Side-chain replacements in a minibinder against an archaeal Holliday junction resolvase

The starting design is a 73-residue minibinder that lays two helices against the Holliday junction resolvase of a Candidatus Pacearchaeota archaeon. All structures and binding outcomes here come from prediction, and none has been measured.

Target: MIIHLGHLPDRDLSPNKRLHHMKLYKAKDAAKELAIAKIREQGRPKQPLDWAHIAITWVAKDKRRRDIDNLMASMKPYLDALVAEGVIADDSADHVTYSLRYERGTQEDTIIEINEEGRG

Starting design: NPPPALPKLEREIKIFITYVIRMMEKIAEAMEEVEKGKKDKKEGEEEIKAMIIAFIKITIPYLKYLLRLLKKA

Predicted starting complex, target first:
Amino acid sequence: MIIHLGHLPDRDLSPNKRLHHMKLYKAKDAAKELAIAKIREQGRPKQPLDWAHIAITWVAKDKRRRDIDNLMASMKPYLDALVAEGVIADDSADHVTYSLRYERGTQEDTIIEINEEGRG
Amino acid sequence: NPPPALPKLEREIKIFITYVIRMMEKIAEAMEEVEKGKKDKKEGEEEIKAMIIAFIKITIPYLKYLLRLLKKA
Repeated sequence: MIIHLGHLPDRDLSPNKRLHHMKLYKAKDAAKELAIAKIREQGRPKQPLDWAHIAITWVAKDKRRRDIDNLMASMKPYLDALVAEGVIADDSADHVTYSLRYERGTQEDTIIEINEEGRG
Repeated sequence: NPPPALPKLEREIKIFITYVIRMMEKIAEAMEEVEKGKKDKKEGEEEIKAMIIAFIKITIPYLKYLLRLLKKA
């Protein structure tokens, strides 16, 4: 399963932003709602995957400096949507592994690839 | 059963419309709660402002993405 968000995570989701609690909560909620809509339209497995490898690729078109750990922290609403919509059973350490890649390109995107293979 | 496959552009437009409706419903509900006195007015207005800002900040990049898809179609 591959999800293209078509953009980078909202900068308000970054741990580097010092947001009021309510503003951060609503930014997370809006991101999660968009991800839910995408999952519902793209389809999901018949049963939630008990284990998954999740490959995340961020594609930026500007020259801004970005730390991968801050980008990964911004992904929490999208990972929560995967659990909430039954793509994966759980996102705890016993259920998922991650690979993270940052690239520069001509079109902004966040690519989330969910695979059941590769449990090591 | 998963939904039938849709052309990518049609699927992405449906996703956007569904998301916009959902978010506008949540904002309208929050406004109604303030008007009915179910929430502190100042706190409720801060919540509504935060919801609108979050909605705009997600919607603008997604609209740019849809525009890119339309130019390819």

The binder's first helix follows a target helix. Binder Ile15, Tyr19 and Met23 cover the stretch from target Ala30 to Glu41, flanked by salt bridges: binder Glu12 to target Lys38, binder Lys14 to target Glu41, binder Arg22 to target Glu33, and binder Lys26 to target Asp29 and Glu33.

The second helix starts beside target Met22 and Lys26, sets its Ile58 against target Ala30, Ala31 and Leu34, and continues past the target loops carrying His7 and Gln107. Each candidate is built on and compared with the template, meaning the best design so far, which at first is the starting design.

1. With serine in place of Arg68, the modelled interaction gets weaker. The arginine, near the end of the second helix, hydrogen bonds to the backbone of target Gly6 and Glu108 and lies against Gln107. Serine only grazes Gln107, so it is probably too short to engage these loops. The template keeps Arg68.

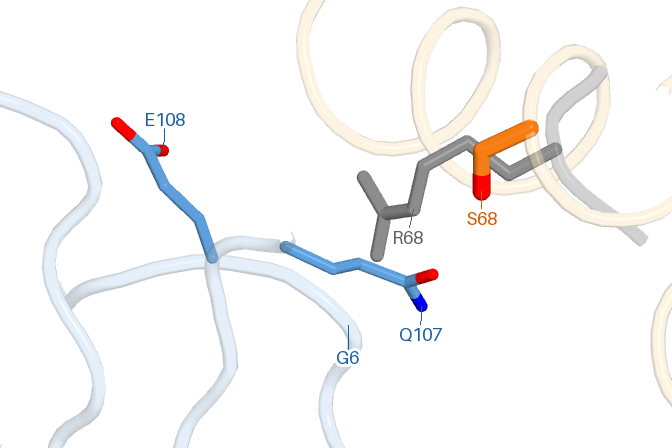
Serine (orange) in place of binder Arg68 (gray), with target Gly6, Gln107 and Glu108 in blue. The close-ups each come from a single predicted structure, whose polar contacts are dashed; only those that persist from model to model count as bonds in the text.

2. Phenylalanine in place of Tyr19 leaves the modelled interaction about the same. Either ring rests on target Glu33 and Leu34 from the first helix, which suggests that the hydroxyl adds little. Binder Thr18 picks up a contact with target Ala37, but the replacement is not adopted.

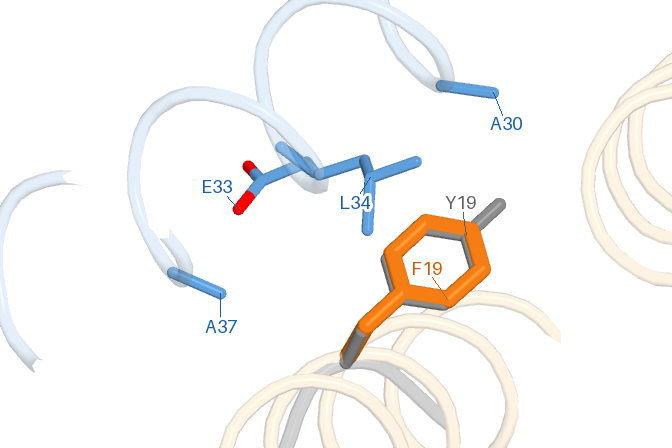
Phenylalanine in place of binder Tyr19, beside target Ala30, Glu33, Leu34 and Ala37.

3. With glutamine in place of Tyr62, the modelled interaction gets much stronger. Tyrosine at this second-helix position lies against target His7, Leu34 and Lys38 and hydrogen bonds to the lysine. Glutamine still touches His7 and Leu34, but hydrogen bonds to target His7 and the backbone of Leu5. Its slim, flexible amide seems to suit the polar groups of this loop better than a bulky ring. Binder Lys57 also gains a salt bridge to target Asp10. This candidate becomes the template.

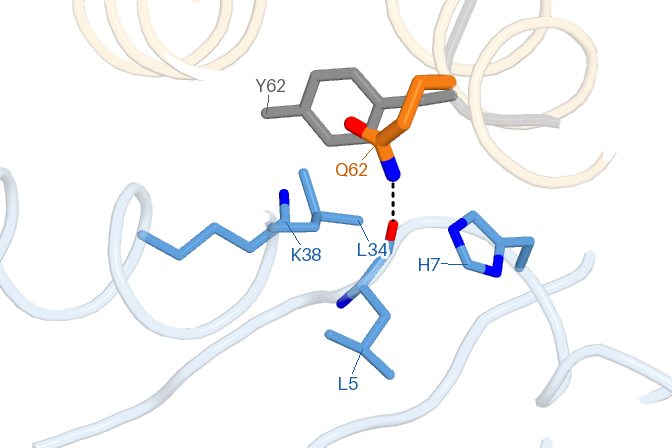
Glutamine in place of binder Tyr62, among target Leu5, His7, Leu34 and Lys38.

4. This candidate has tyrosine in place of Glu46, methionine in place of Arg68 and histidine in place of Lys72, and the modelled interaction is essentially unchanged. Early in the second helix, Tyr46 hydrogen bonds to target His20 and leans on Met22 and Lys23. At the far end, Met68 still reaches target Gln107 but loses the bond to the Glu108 backbone, and His72 has no lasting partner. Gains and losses may cancel, or each may be small. The template stays.

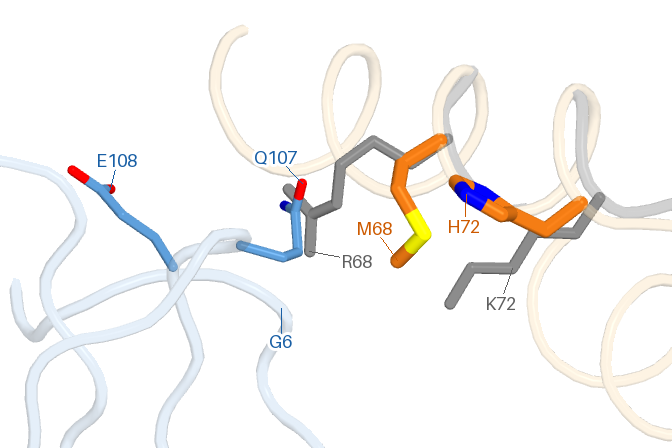
Methionine in place of binder Arg68 and histidine in place of Lys72, near target Gly6, Gln107 and Glu108.

5. Valine in place of Ile15, tyrosine in place of Gln62 and lysine in place of Tyr65 make the modelled interaction much weaker. Valine keeps the isoleucine's partners, but Tyr62 gives up the hydrogen bonds to target Leu5 and His7. Lys65 loses the ring's contact with target Gly6 and brings a positive charge close to target Lys38. Undoing the gain of candidate 3 is a likely cause, perhaps compounded by repulsion. Nothing is kept.

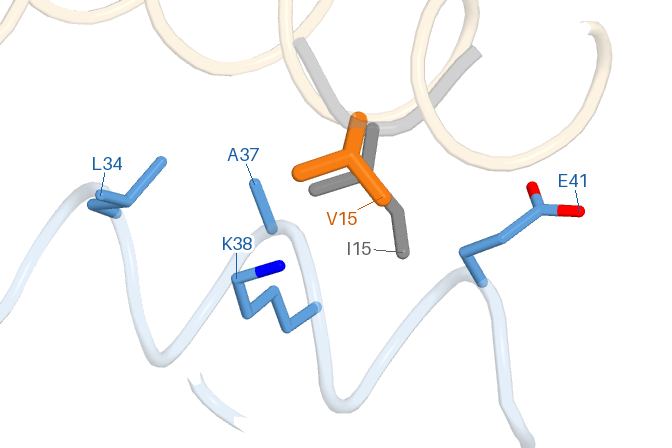
Valine in place of binder Ile15, facing target Leu34, Ala37, Lys38 and Glu41.

6. Arginine in place of Lys14, valine in place of Ile15 and phenylalanine in place of Tyr19 make the modelled interaction stronger. All three first-helix positions keep their target partners: Glu41 for the arginine, Ala37, Lys38 and Glu41 for the valine, and Glu33 and Leu34 for the phenylalanine. Elsewhere, binder Arg11 gains a contact with target Gln42, and binder Lys57 loses its salt bridge to target Asp10. These shifts do not explain the gain, and no single replacement can take the credit. All three join Gln62 in the template.

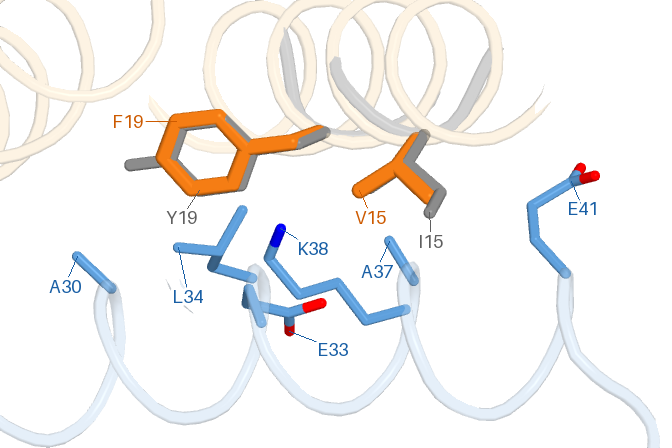
Valine in place of binder Ile15 and phenylalanine in place of Tyr19, along target Glu33, Leu34, Ala37, Lys38 and Glu41.

7. With phenylalanine in place of Leu9, leucine in place of Thr18 and glutamate in place of Ala50, the modelled interaction holds level. Position 9 has no regular contact with the target either way, and Leu18 meets target Ala37 as threonine does. Glu50 adds a salt bridge to target Lys23, with no net benefit in this combination. The template is unchanged.

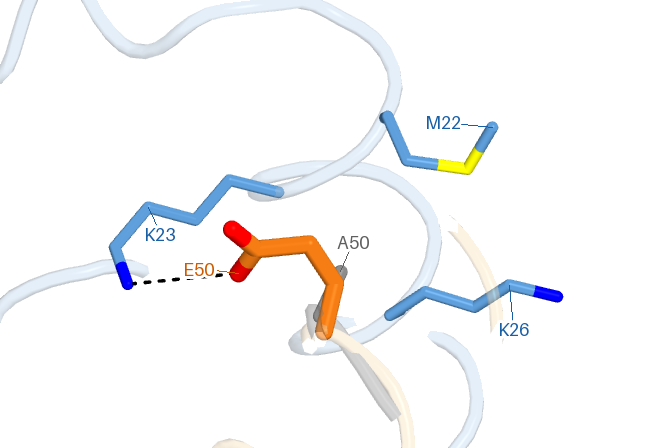
Glutamate in place of binder Ala50, next to target Met22, Lys23 and Lys26.

8. Given tryptophan in place of Val15, phenylalanine in place of Met23 and phenylalanine in place of Lys57, the modelled interaction gets much weaker. No reliable binding position emerges, so the new contacts cannot be read. In the template, Val15 and Met23 fit against the target helix and Lys57 pairs with target Asp12. Large rings may crowd the helix, though their separate effects are unknown. The candidate is dropped.

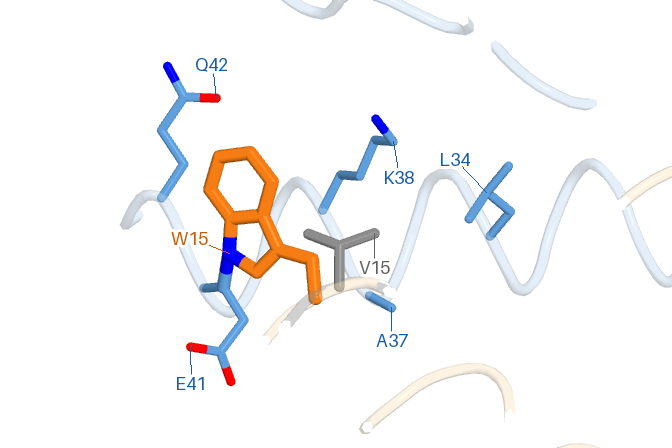
Tryptophan in place of binder Val15, with target Leu34, Ala37, Lys38, Glu41 and Gln42.

9. Glutamate in place of Ala50, now alone, leaves the modelled interaction about where it is. Like alanine, it sits against target Met22, Lys23 and Lys26, and it again pairs with Lys23. An exposed salt bridge often barely repays the cost of displacing water from its charges, which may be the case here. Ala50 stays.

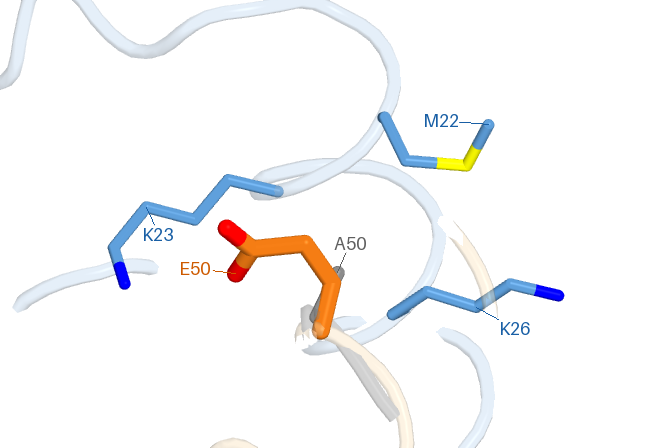
Glutamate in place of binder Ala50 as a single replacement, with target Met22, Lys23 and Lys26.

10. This candidate has leucine in place of Glu47, phenylalanine in place of Ile58 and glutamine in place of Arg68, and the modelled interaction gets far weaker. Leu47 cannot keep the salt bridge to target Lys26, and Gln68 loses the bond to the target Glu108 backbone. Phe58 still covers target Ala30 and Ala31, but trades Leu34 for His7 and Ala27. Lost polar contacts and an oversized ring in the middle of the interface are both plausible causes. None is carried forward.

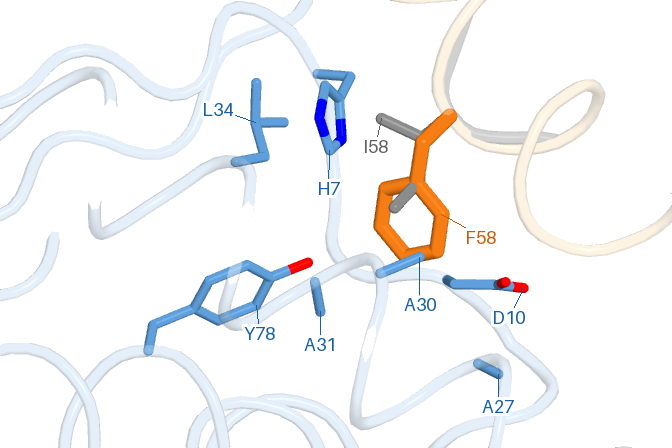
Phenylalanine in place of binder Ile58, near target His7, Ala27, Ala30, Ala31 and Leu34.

11. Serine in place of Lys57, leucine in place of Pro61 and glutamate in place of Lys72 make no real difference to the modelled interaction. Ser57 exchanges the salt bridge to target Asp12 for a hydrogen bond to Asp10. Leu61 extends from target His7 to Asp10, and Glu72 bonds to target Gln107 as lysine does. Binder Gln62 loses its hydrogen bond to target Leu5 but keeps the one to His7, so the backbone bond appears dispensable in this setting. The template stands.

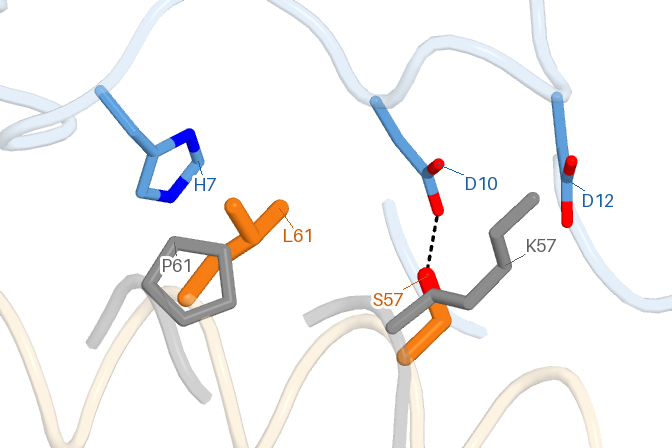
Serine in place of binder Lys57 and leucine in place of Pro61, beside target His7, Asp10 and Asp12.

12. With proline in place of Glu12, glutamate in place of Arg22 and aspartate in place of Gln62, the modelled interaction gets much weaker. The binder cannot be placed with confidence, so only general chemistry offers reasons. Proline disrupts helices and cannot pair with target Lys38, Glu22 would face the like charge of target Glu33, and Asp62 may fall short of the target's His7 loop. All three are discarded.

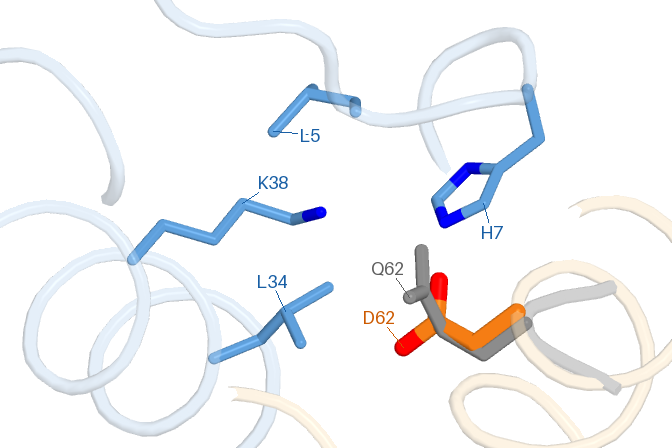
Aspartate in place of binder Gln62, overlaid on the template's pose, with target Leu5, His7, Leu34 and Lys38.

13. Glutamate in place of Pro7 has no clear effect on the modelled interaction. The position lies in the loop ahead of the first helix, where neither side chain stays in touch with the target. The template keeps proline.

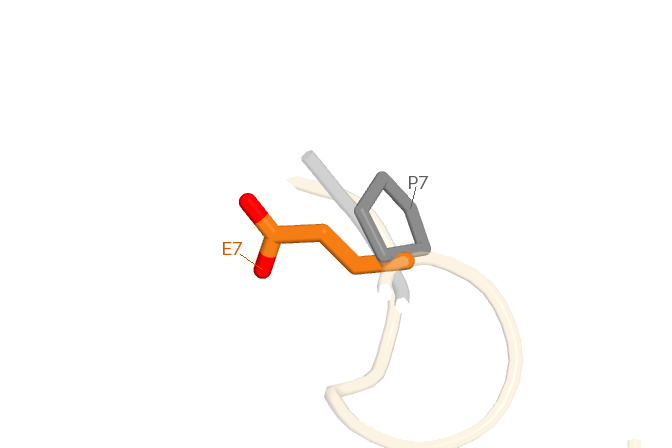
Glutamate in place of binder Pro7, with no target residue near enough to draw.

14. With glutamate in place of Lys42, the modelled interaction stays much the same. Neither residue engages the target from this part of the second helix, which probably explains why reversing the charge is tolerated. Binder Lys57 regains its salt bridge to target Asp10 without evident benefit, and the replacement is not kept.

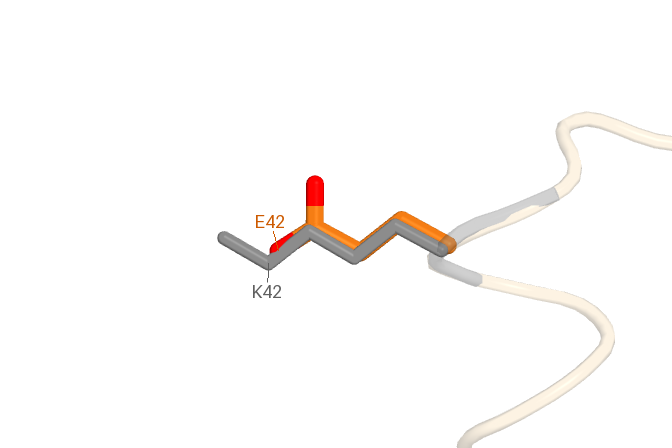
Glutamate in place of binder Lys42, with no target residue close by.

15. Glutamate in place of Leu6, phenylalanine in place of Lys26 and tryptophan in place of Glu46 make the modelled interaction weaker. Position 6 stays clear of the target, and Trp46 only brushes target Met22. Phe26 still lies on target Glu33 but loses the lysine's salt bridges to Asp29 and Glu33. Leaving that acidic patch short of a positive partner is the likeliest cause, although it is not tested alone. The template remains.

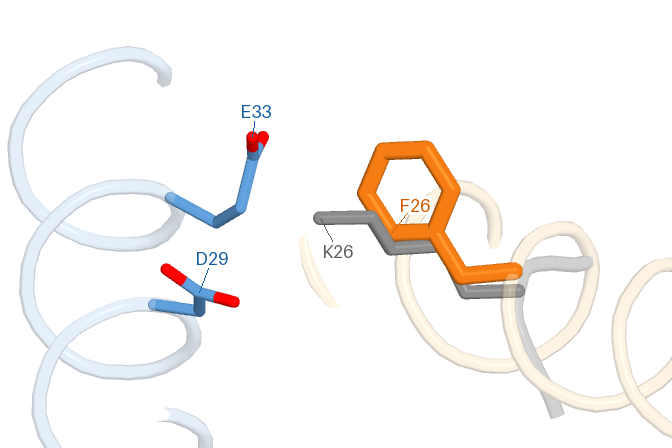
Phenylalanine in place of binder Lys26, opposite target Asp29 and Glu33.

16. Given tryptophan in place of Arg11, lysine in place of Glu12 and glutamine in place of Arg14, the modelled interaction gets far weaker. Trp11 bonds to the backbone of target Glu41 but leaves Gln42, Lys12 pairs with target Glu41 instead of Lys38, and Gln14 loses contact. Binder Val15 also comes off target Lys38, and binder Thr18 off target Ala37. The new bonds apparently cannot make up for a less well seated first helix, and the candidate is set aside.

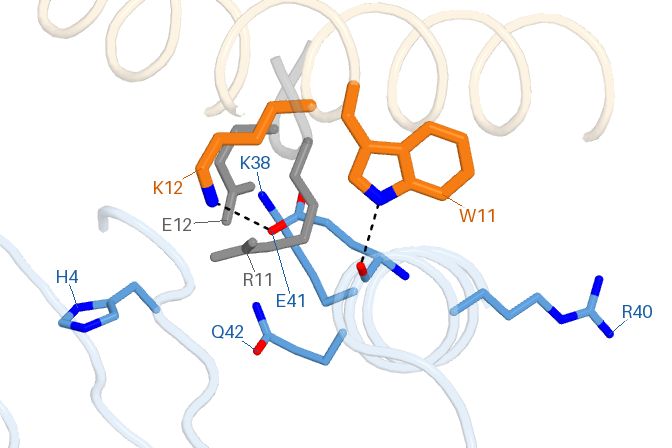
Tryptophan in place of binder Arg11 and lysine in place of Glu12, near target His4, Lys38, Glu41 and Gln42.

17. Lysine in place of Pro61 leaves the modelled interaction roughly as strong as before. Both residues touch target His7. Binder Gln62 gains a hydrogen bond to target Lys38, while some packing along the second helix is lost. Together with candidate 11, this suggests that position 61 is permissive. Proline stays.

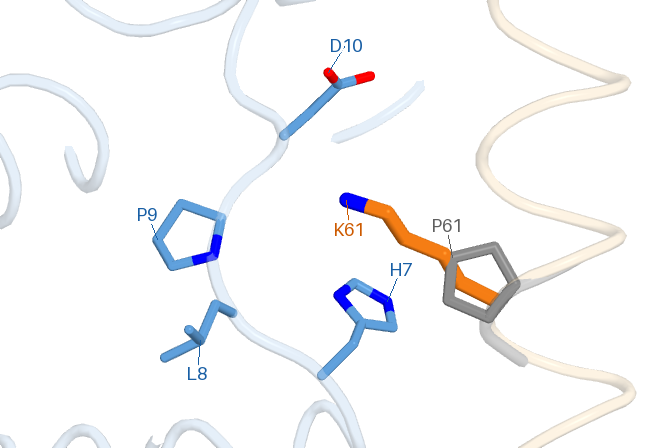
Lysine in place of binder Pro61, alongside target His7, Leu8, Pro9 and Asp10.

18. With alanine in place of Glu12, the modelled interaction gets weaker. The salt bridge to target Lys38 disappears, alanine offers no contact in return, and binder Arg11 slips off target Gln42. This lone replacement is the clearest sign that the charge pair matters, and its loss may also contribute in candidates 12 and 16. Glu12 is retained.

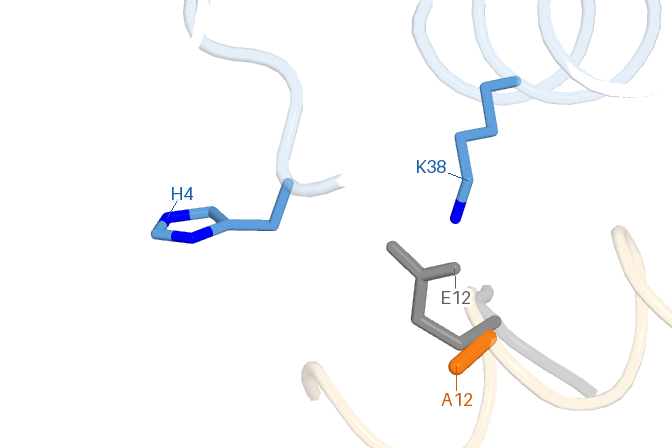
Alanine in place of binder Glu12, with target His4 and Lys38.

The best design overall is candidate 6, which differs from the start by Arg14, Val15, Phe19 and Gln62. Its modelled interaction is much stronger than the starting design's, and its interface is predicted with confidence.

Final design: NPPPALPKLEREIRVFITFVIRMMEKIAEAMEEVEKGKKDKKEGEEEIKAMIIAFIKITIPQLKYLLRLLKKA

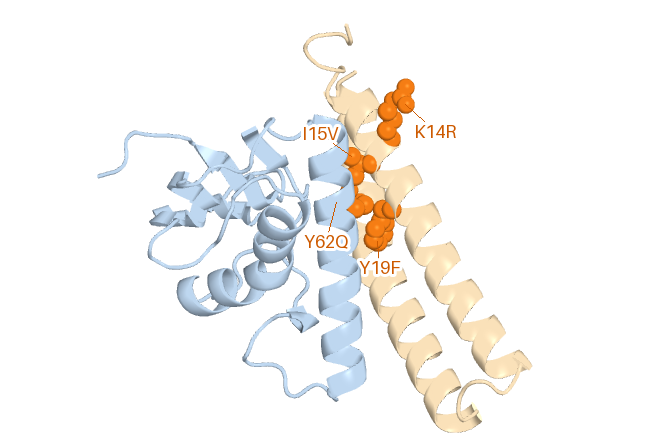
The final complex, with the target pale blue, the binder pale orange and the side chains that differ from the start as orange spheres.

For this target, the predictions most clearly favor glutamine at binder position 62, where a neutral amide can hydrogen bond to the target's His7 loop. They also favor matched charges along the target helix, above all binder Glu12 opposite target Lys38. Binder Arg22 and Lys26 at the target's acidic Asp29 and Glu33 patch, and binder Glu47 opposite target Lys26, fit the same pattern, though their evidence comes from combined replacements. Binder position 68 appears to need a long side chain, such as arginine, that reaches the target's Gln107 loop.

Between these polar contacts, binder Val15, Phe19, Met23 and Ile58 form a nonpolar surface over target Ala30, Ala31, Leu34 and Ala37. Arg14, Val15 and Phe19 are favored as a set. The predictions argue against removing or reversing the charges paired along the target helix and, less certainly, against large rings at binder positions 15, 23 and 58, proline at 12 or lysine at 65. Binder positions 7, 42, 50 and 61 tolerate the replacements tried but offer no predicted gain.